Substitutions in an antibody Fv against a rhodanese domain-containing protein

The target is a rhodanese domain-containing protein from Campylobacterota, or possibly one domain of it: MKKIIFIMMIGVSLMAQFKTISTSDVEQIVKDGKIAIIDIRRADEFKQYGTIKGSHKLTFFDSKGAYDIQKWMAKFTKIVKTKDTPFVLVCAHANRTKAVGRFLNENGYTNVQELDGGINYGWIDKGKKTVK

The starting Fv, numbered sequentially along each chain: VH: DVQLQESGPSLVKPSQTLSLTCSVTGDSRRIGFLSWIRKFPGNRLEYMGYVDSDGDTSYNPSLKSRISITRDTSKNQYYLDLNSVTTEDTATYYCANLFLEYWGQGTLVTVSA VL: DIVLTQSPATLSVTPGNSVSLSCRASQSVYNVLHWYQQKSHESPRLLIKFIKKLESGIPSRFSGSGSGTDFTLSINSVETEDFGMYFCQQSVTSNPTFGGGTKLEIK

Every structure and outcome here comes from computational prediction, and none from an experiment.

The verdict on the first step, heavy-chain Glu101→Asp, is essentially unchanged predicted binding. This CDR-H3 substitution shortens the side chain and keeps its charge, and neither version makes a steady contact with the target. The starting design remains the current lead.

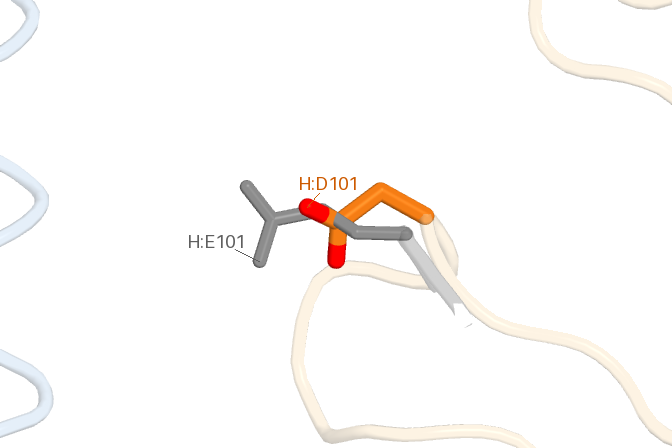
Heavy-chain Glu101→Asp, with the old side chain gray and the new one orange; target residues, blue in the close-ups, are too distant to appear here. Only one of the repeated predictions is pictured each time, with dashes for its possible hydrogen bonds; the description keeps to bonds found in a majority of the models.

Upon heavy-chain Asp52→Asn, the complex is predicted to form more readily. The aspartate, in CDR-H2, has no stable partner, while the asparagine grazes target Arg96, and nearby heavy-chain Asp54 now rests against target His93. Removing a charge from an acidic loop may help it settle, though the small contact changes leave that uncertain. Asn52 is carried forward.

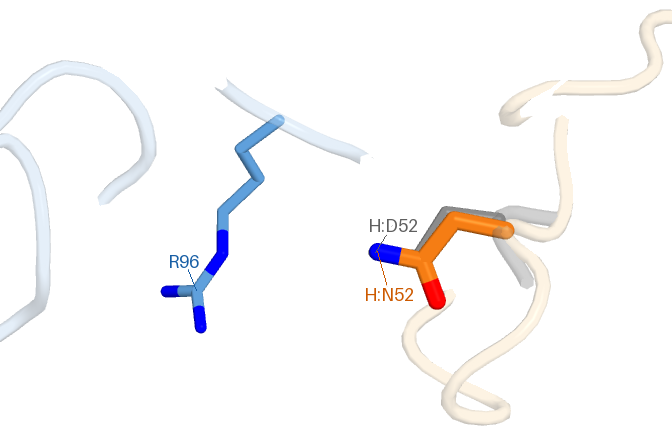
Heavy-chain Asp52→Asn beside target Arg96.

When it comes to heavy-chain Asn52→Lys, modelled binding gets worse. The lysine reaches target Phe61, but heavy-chain Tyr50 trades its packing against target Phe61 and Gly65 for Tyr67, and heavy-chain Asp54 loses its hydrogen bond to target His93. A long, charged side chain seems to disturb its neighbours where a compact, neutral one fits. Asn52 stays.

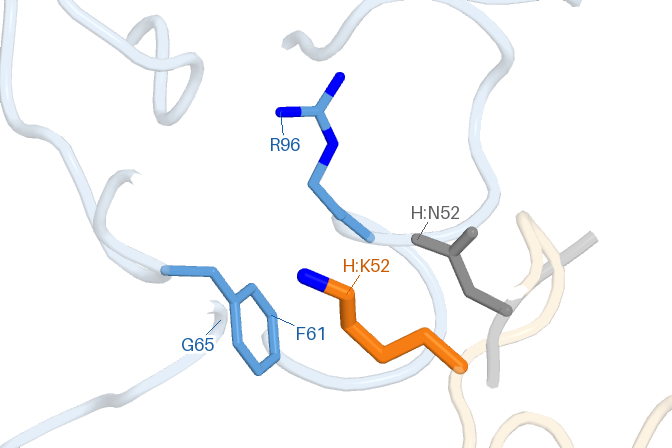
Heavy-chain Asn52→Lys with target Phe61, Gly65 and Arg96.

The verdict on light-chain Ser94→Ile is reduced predicted binding. In CDR-L3, the serine lies against target Ala66 and Tyr67 and shares a main-chain hydrogen bond with the latter. Isoleucine keeps only the Ala66 contact. Heavy-chain Tyr50 also leaves target Phe61, and heavy-chain Asp56 loses its salt bridge to target Arg42. The branched side chain probably holds the two backbones apart, and the current lead keeps serine.

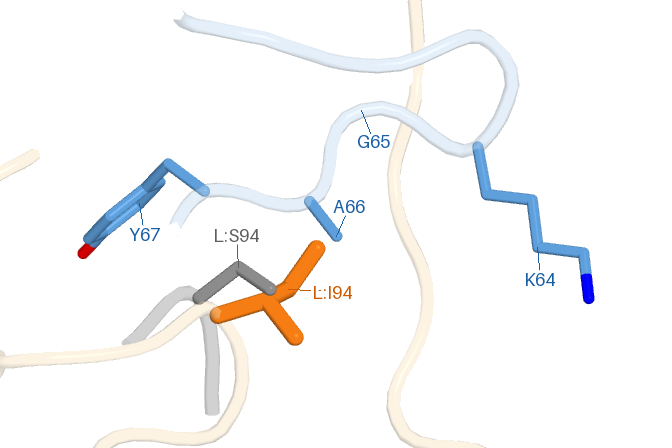
Light-chain Ser94→Ile with target Lys64, Gly65, Ala66 and Tyr67.

Upon light-chain Tyr30→Val + Lys49→Tyr, the complex is expected to form far less readily. Tyr30 in CDR-L1 spans target Ile69, Gln70 and Met73, whereas valine reaches only Gln70. Framework Lys49 forms a salt bridge with target Glu106, which the tyrosine merely brushes. Heavy-chain Leu98 also loses contact with target Phe61. Nonpolar packing and a charge pair disappear together, so the large loss cannot be assigned to either substitution. Neither is kept.

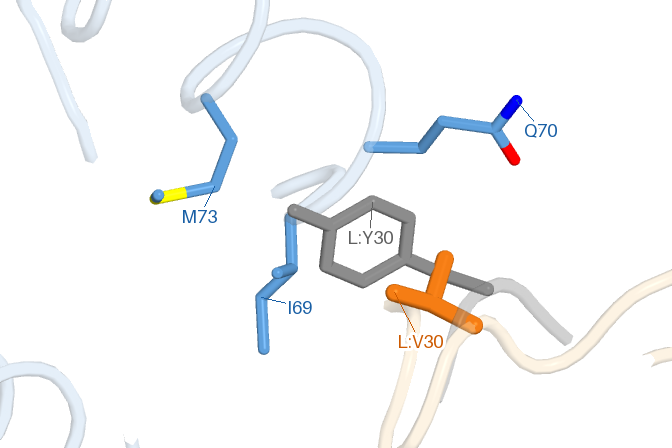
Light-chain Tyr30→Val with target Ile69, Gln70 and Met73.

As for light-chain Asn31→Trp, predicted binding stays about where it was. This CDR-L1 position exchanges a hydrogen bond to target Asn107 for broad contact with Met73, Phe103 and Asn107, while light-chain Lys53 loses its salt bridge to target Glu106. The added packing may simply offset the lost polar interactions. The current lead is unchanged.

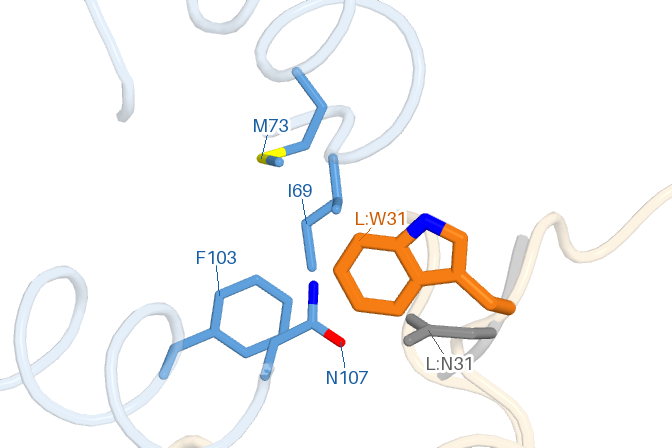
Light-chain Asn31→Trp with target Ile69, Met73, Phe103 and Asn107.

The verdict on heavy-chain Tyr50→Thr + Phe99→Val is greatly reduced predicted binding. Tyr50 in CDR-H2 covers target Phe61 and Gly65 and hydrogen-bonds to the Gly65 backbone, and Phe99 in CDR-H3 meets target Tyr67, Ile69 and Ala99. Neither smaller replacement holds a steady contact. The Fv shifts, gaining some light-chain packing, while heavy-chain Phe33 comes away from target Phe61, Arg96 and Ala99. One or both rings probably help seat the antibody, but this step cannot separate them. The pair is dropped.

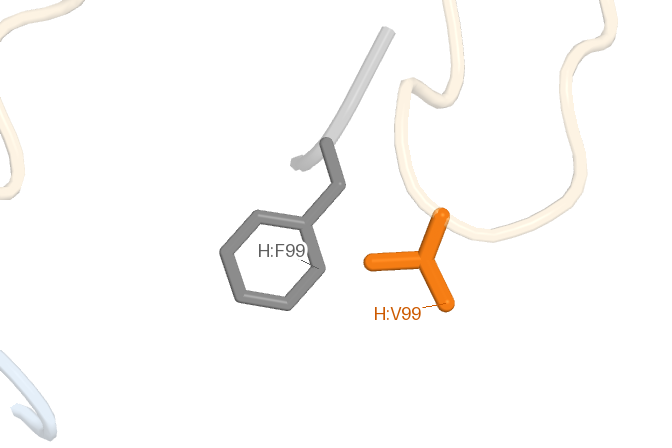
Heavy-chain Phe99→Val, with the old binder superimposed on the new pose and no target residue near enough to draw.

Upon heavy-chain Asp54→Ser, the modelled complex forms less readily. The CDR-H2 aspartate hydrogen-bonds to target His93 and Asn95, while serine only skims Asn95. The packing of heavy-chain Tyr50 against target Phe61 and Gly65 goes too, as does the salt bridge from heavy-chain Asp56 to target Arg42. The carboxylate appears to anchor the loop in a way a short hydroxyl cannot, and Asp54 is retained.

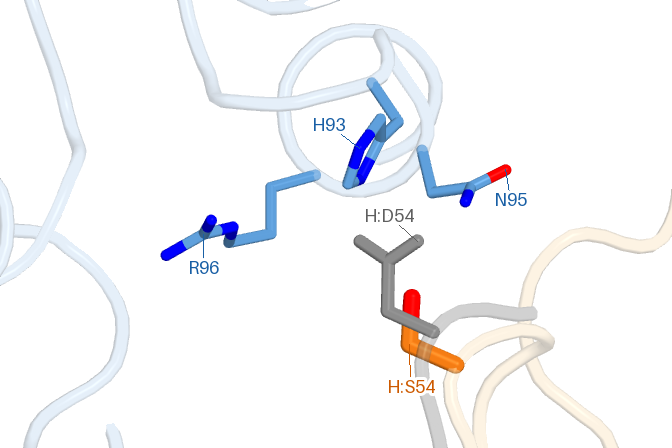
Heavy-chain Asp54→Ser with target His93, Asn95 and Arg96.

With heavy-chain Tyr102→Arg, computed binding stays much the same. The CDR-H3 tyrosine makes only glancing contact with target Arg102, and the new arginine finds no steady partner, so there is apparently little to lose or gain. The current lead stands.

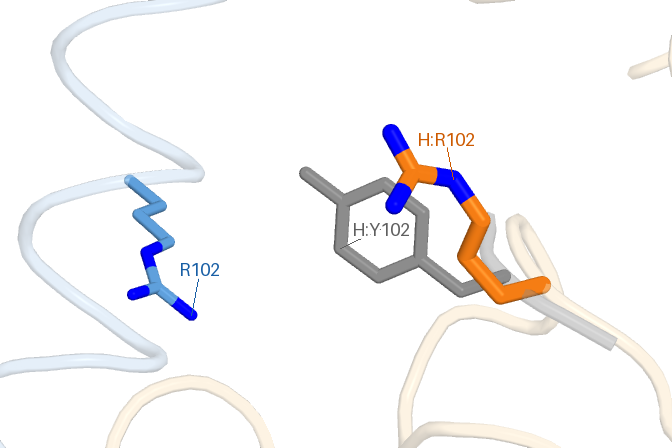
Heavy-chain Tyr102→Arg near target Arg102.

The verdict on heavy-chain Ser53→Tyr is no clear change in predicted binding. The CDR-H2 serine just reaches target Asn95, and the tyrosine lies against it more fully. Laying a ring over this polar side chain seems to earn little, and the substitution is not carried forward.

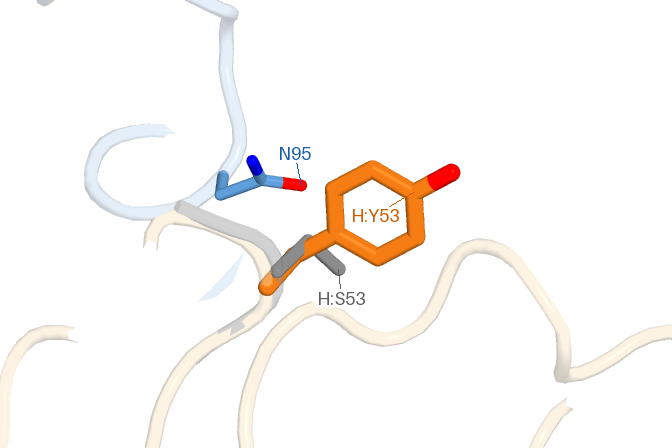
Heavy-chain Ser53→Tyr beside target Asn95.

Upon heavy-chain Phe33→Gly, the complex is predicted to form less readily. The CDR-H1 ring sits among target Phe61, Arg96 and Ala99, and glycine replaces none of that contact. Heavy-chain Asp54 turns from target His93 to a salt bridge with Arg96, and heavy-chain Tyr50 moves its packing from target Gly65 to Tyr67. These rearrangements apparently cannot make up for the missing ring. Phe33 stays.

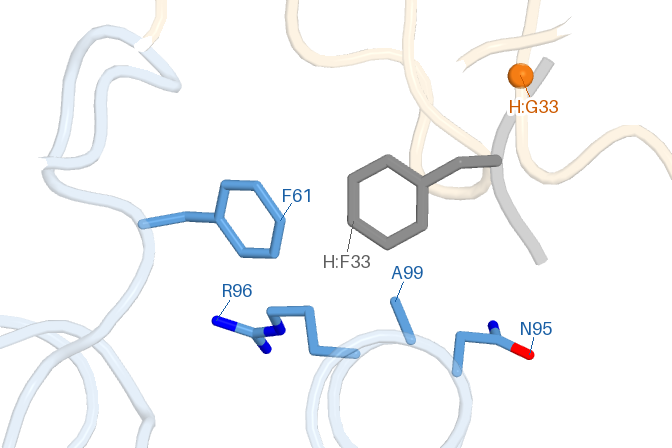
Heavy-chain Phe33→Gly with target Phe61, Asn95, Arg96 and Ala99.

When it comes to heavy-chain Phe99→Arg, modelled binding holds roughly level. The ring's contacts with target Tyr67, Ile69 and Ala99 give way to a salt bridge with target Glu106 and contact with the like-charged Arg102. Light-chain Lys53 loses its own bridge to Glu106, and heavy-chain Leu98 leaves target Phe61. Gains and losses plausibly cancel. The current lead keeps phenylalanine, although this position evidently need not be aromatic.

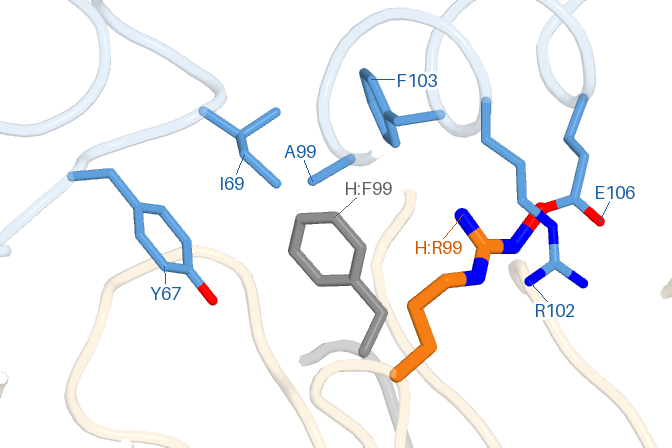
Heavy-chain Phe99→Arg with target Tyr67, Ile69, Ala99, Arg102, Phe103 and Glu106.

The verdict on heavy-chain Arg29→Tyr is about the same predicted binding. The CDR-H1 arginine only brushes target Lys98, and tyrosine makes no lasting contact. The position is probably too peripheral for removal of a like charge to matter, and Arg29 remains.

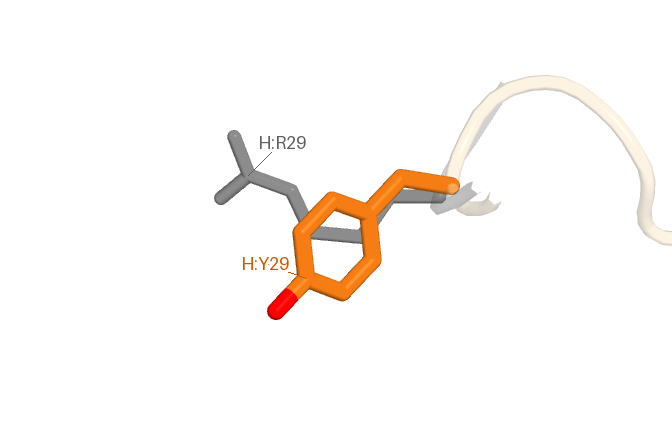
Heavy-chain Arg29→Tyr, with no target residue close enough to show.

Upon heavy-chain Gly32→His, the complex is expected to form more readily. Glycine in CDR-H1 scarcely meets target Asn95, whereas histidine hydrogen-bonds to it and rests against both Asn95 and Lys98. The imidazole seems to fill unused space with chemistry suited to this polar stretch of helix, outweighing the loss of the salt bridge between light-chain Lys53 and target Glu106. His32 joins the current lead.

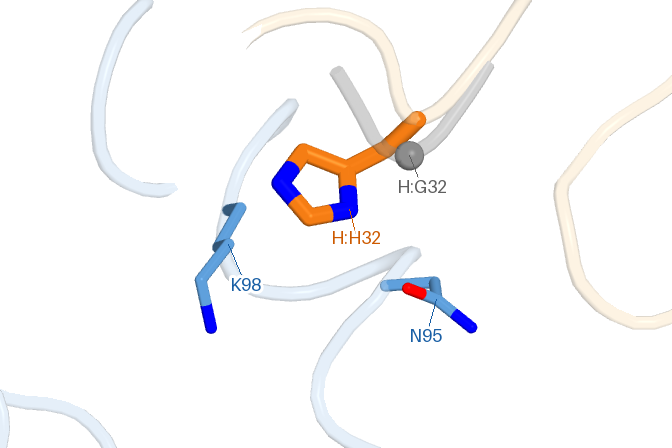
Heavy-chain Gly32→His with target Asn95 and Lys98.

As for heavy-chain Ser53→Arg + Ser58→Phe, predicted binding gets better. Both lie in CDR-H2. Arg53 makes fuller contact with target Asn95 than serine does, and Phe58 extends the contact at target Gly65 to Ala66, small residues that let a flat ring approach closely. Light-chain Ser91 loses a backbone hydrogen bond to target Tyr67. The neutral result with Tyr53 hints that Phe58 matters more, but neither substitution is tested alone. Both are carried forward.

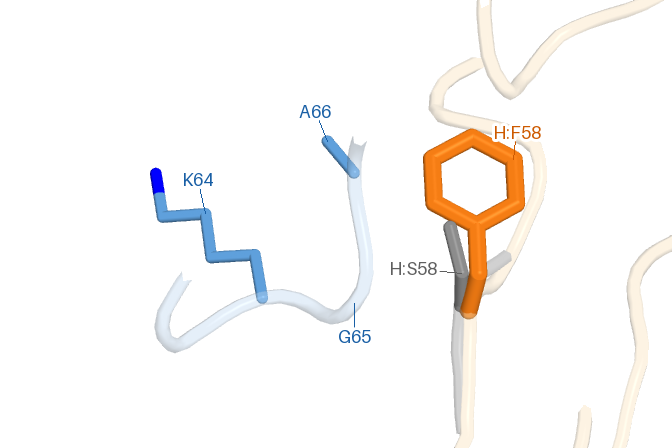
Heavy-chain Ser58→Phe with target Lys64, Gly65 and Ala66.

The verdict on light-chain Val92→Leu is effectively unchanged predicted binding. The CDR-L3 main-chain hydrogen bond to target Ile69 survives, and leucine adds contact with target Gln70. However, light-chain Ser28 loses its hydrogen bond to Gln70, and light-chain Thr93 its backbone bond to target Tyr67. It looks like an even trade, and valine stays.

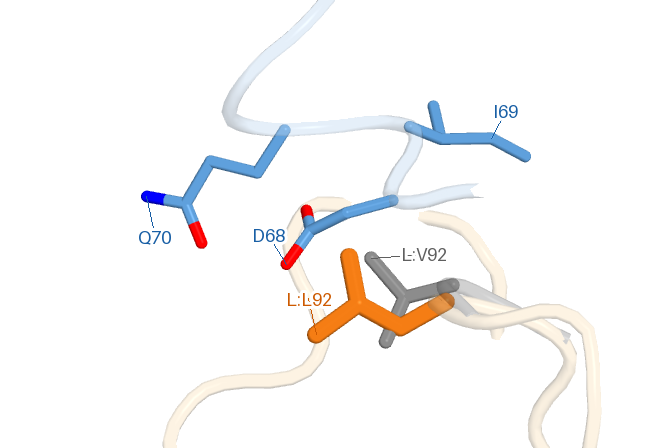
Light-chain Val92→Leu with target Asp68, Ile69 and Gln70.

The best design overall carries heavy-chain Gly32→His + Asp52→Asn + Ser53→Arg + Ser58→Phe with the original light chain. It is predicted to bind far better than the start, and its interface is modelled with confidence.

Its sequence: VH: DVQLQESGPSLVKPSQTLSLTCSVTGDSRRIHFLSWIRKFPGNRLEYMGYVNRDGDTFYNPSLKSRISITRDTSKNQYYLDLNSVTTEDTATYYCANLFLEYWGQGTLVTVSA VL: DIVLTQSPATLSVTPGNSVSLSCRASQSVYNVLHWYQQKSHESPRLLIKFIKKLESGIPSRFSGSGSGTDFTLSINSVETEDFGMYFCQQSVTSNPTFGGGTKLEIK

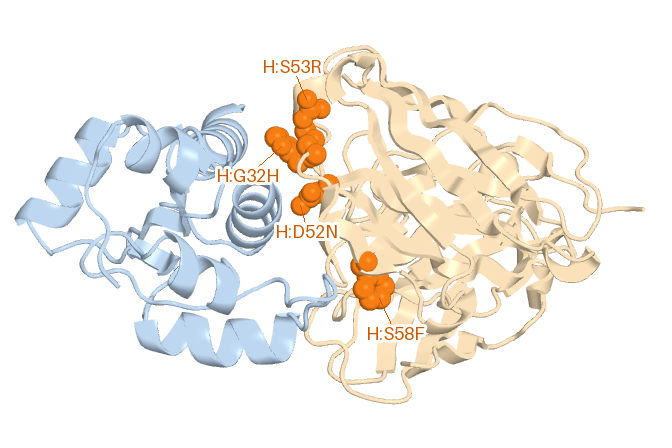
The whole final complex, with the target pale blue, the binder pale orange and the side chains that differ from the start as orange spheres.

The predictions favor aromatic packing around target Phe61 and Gly65, supplied by heavy-chain Phe33 and Tyr50, next to hydrogen-bonding partners for target His93 and Asn95, supplied by heavy-chain Asp54 and His32. They prefer a compact, neutral amide at heavy-chain position 52 to either aspartate or lysine, and favor heavy-chain Arg53 and Phe58 as a pair. Heavy-chain position 99 accepts either phenylalanine or arginine, both long enough to reach the target.

On the light chain, the predictions favor a small residue at position 94, where the backbone pairs with target Tyr67. They also favor keeping the light-chain Tyr30 ring over target Ile69, Gln70 and Met73, and the positive light-chain Lys49 opposite target Glu106. The evidence for these two, as for heavy-chain Tyr50, comes only from paired substitutions.

The changes to avoid are shrinking the interface aromatics, removing the heavy-chain Asp54 carboxylate, and crowding heavy-chain position 52 or light-chain position 94. The substitutions tried at heavy-chain positions 29, 101 and 102 make little difference, as does extra packing that costs existing polar bonds. The predicted gains come from CDR-H1 and CDR-H2, where lightly engaged positions take on new contacts while their anchoring neighbours stay in place.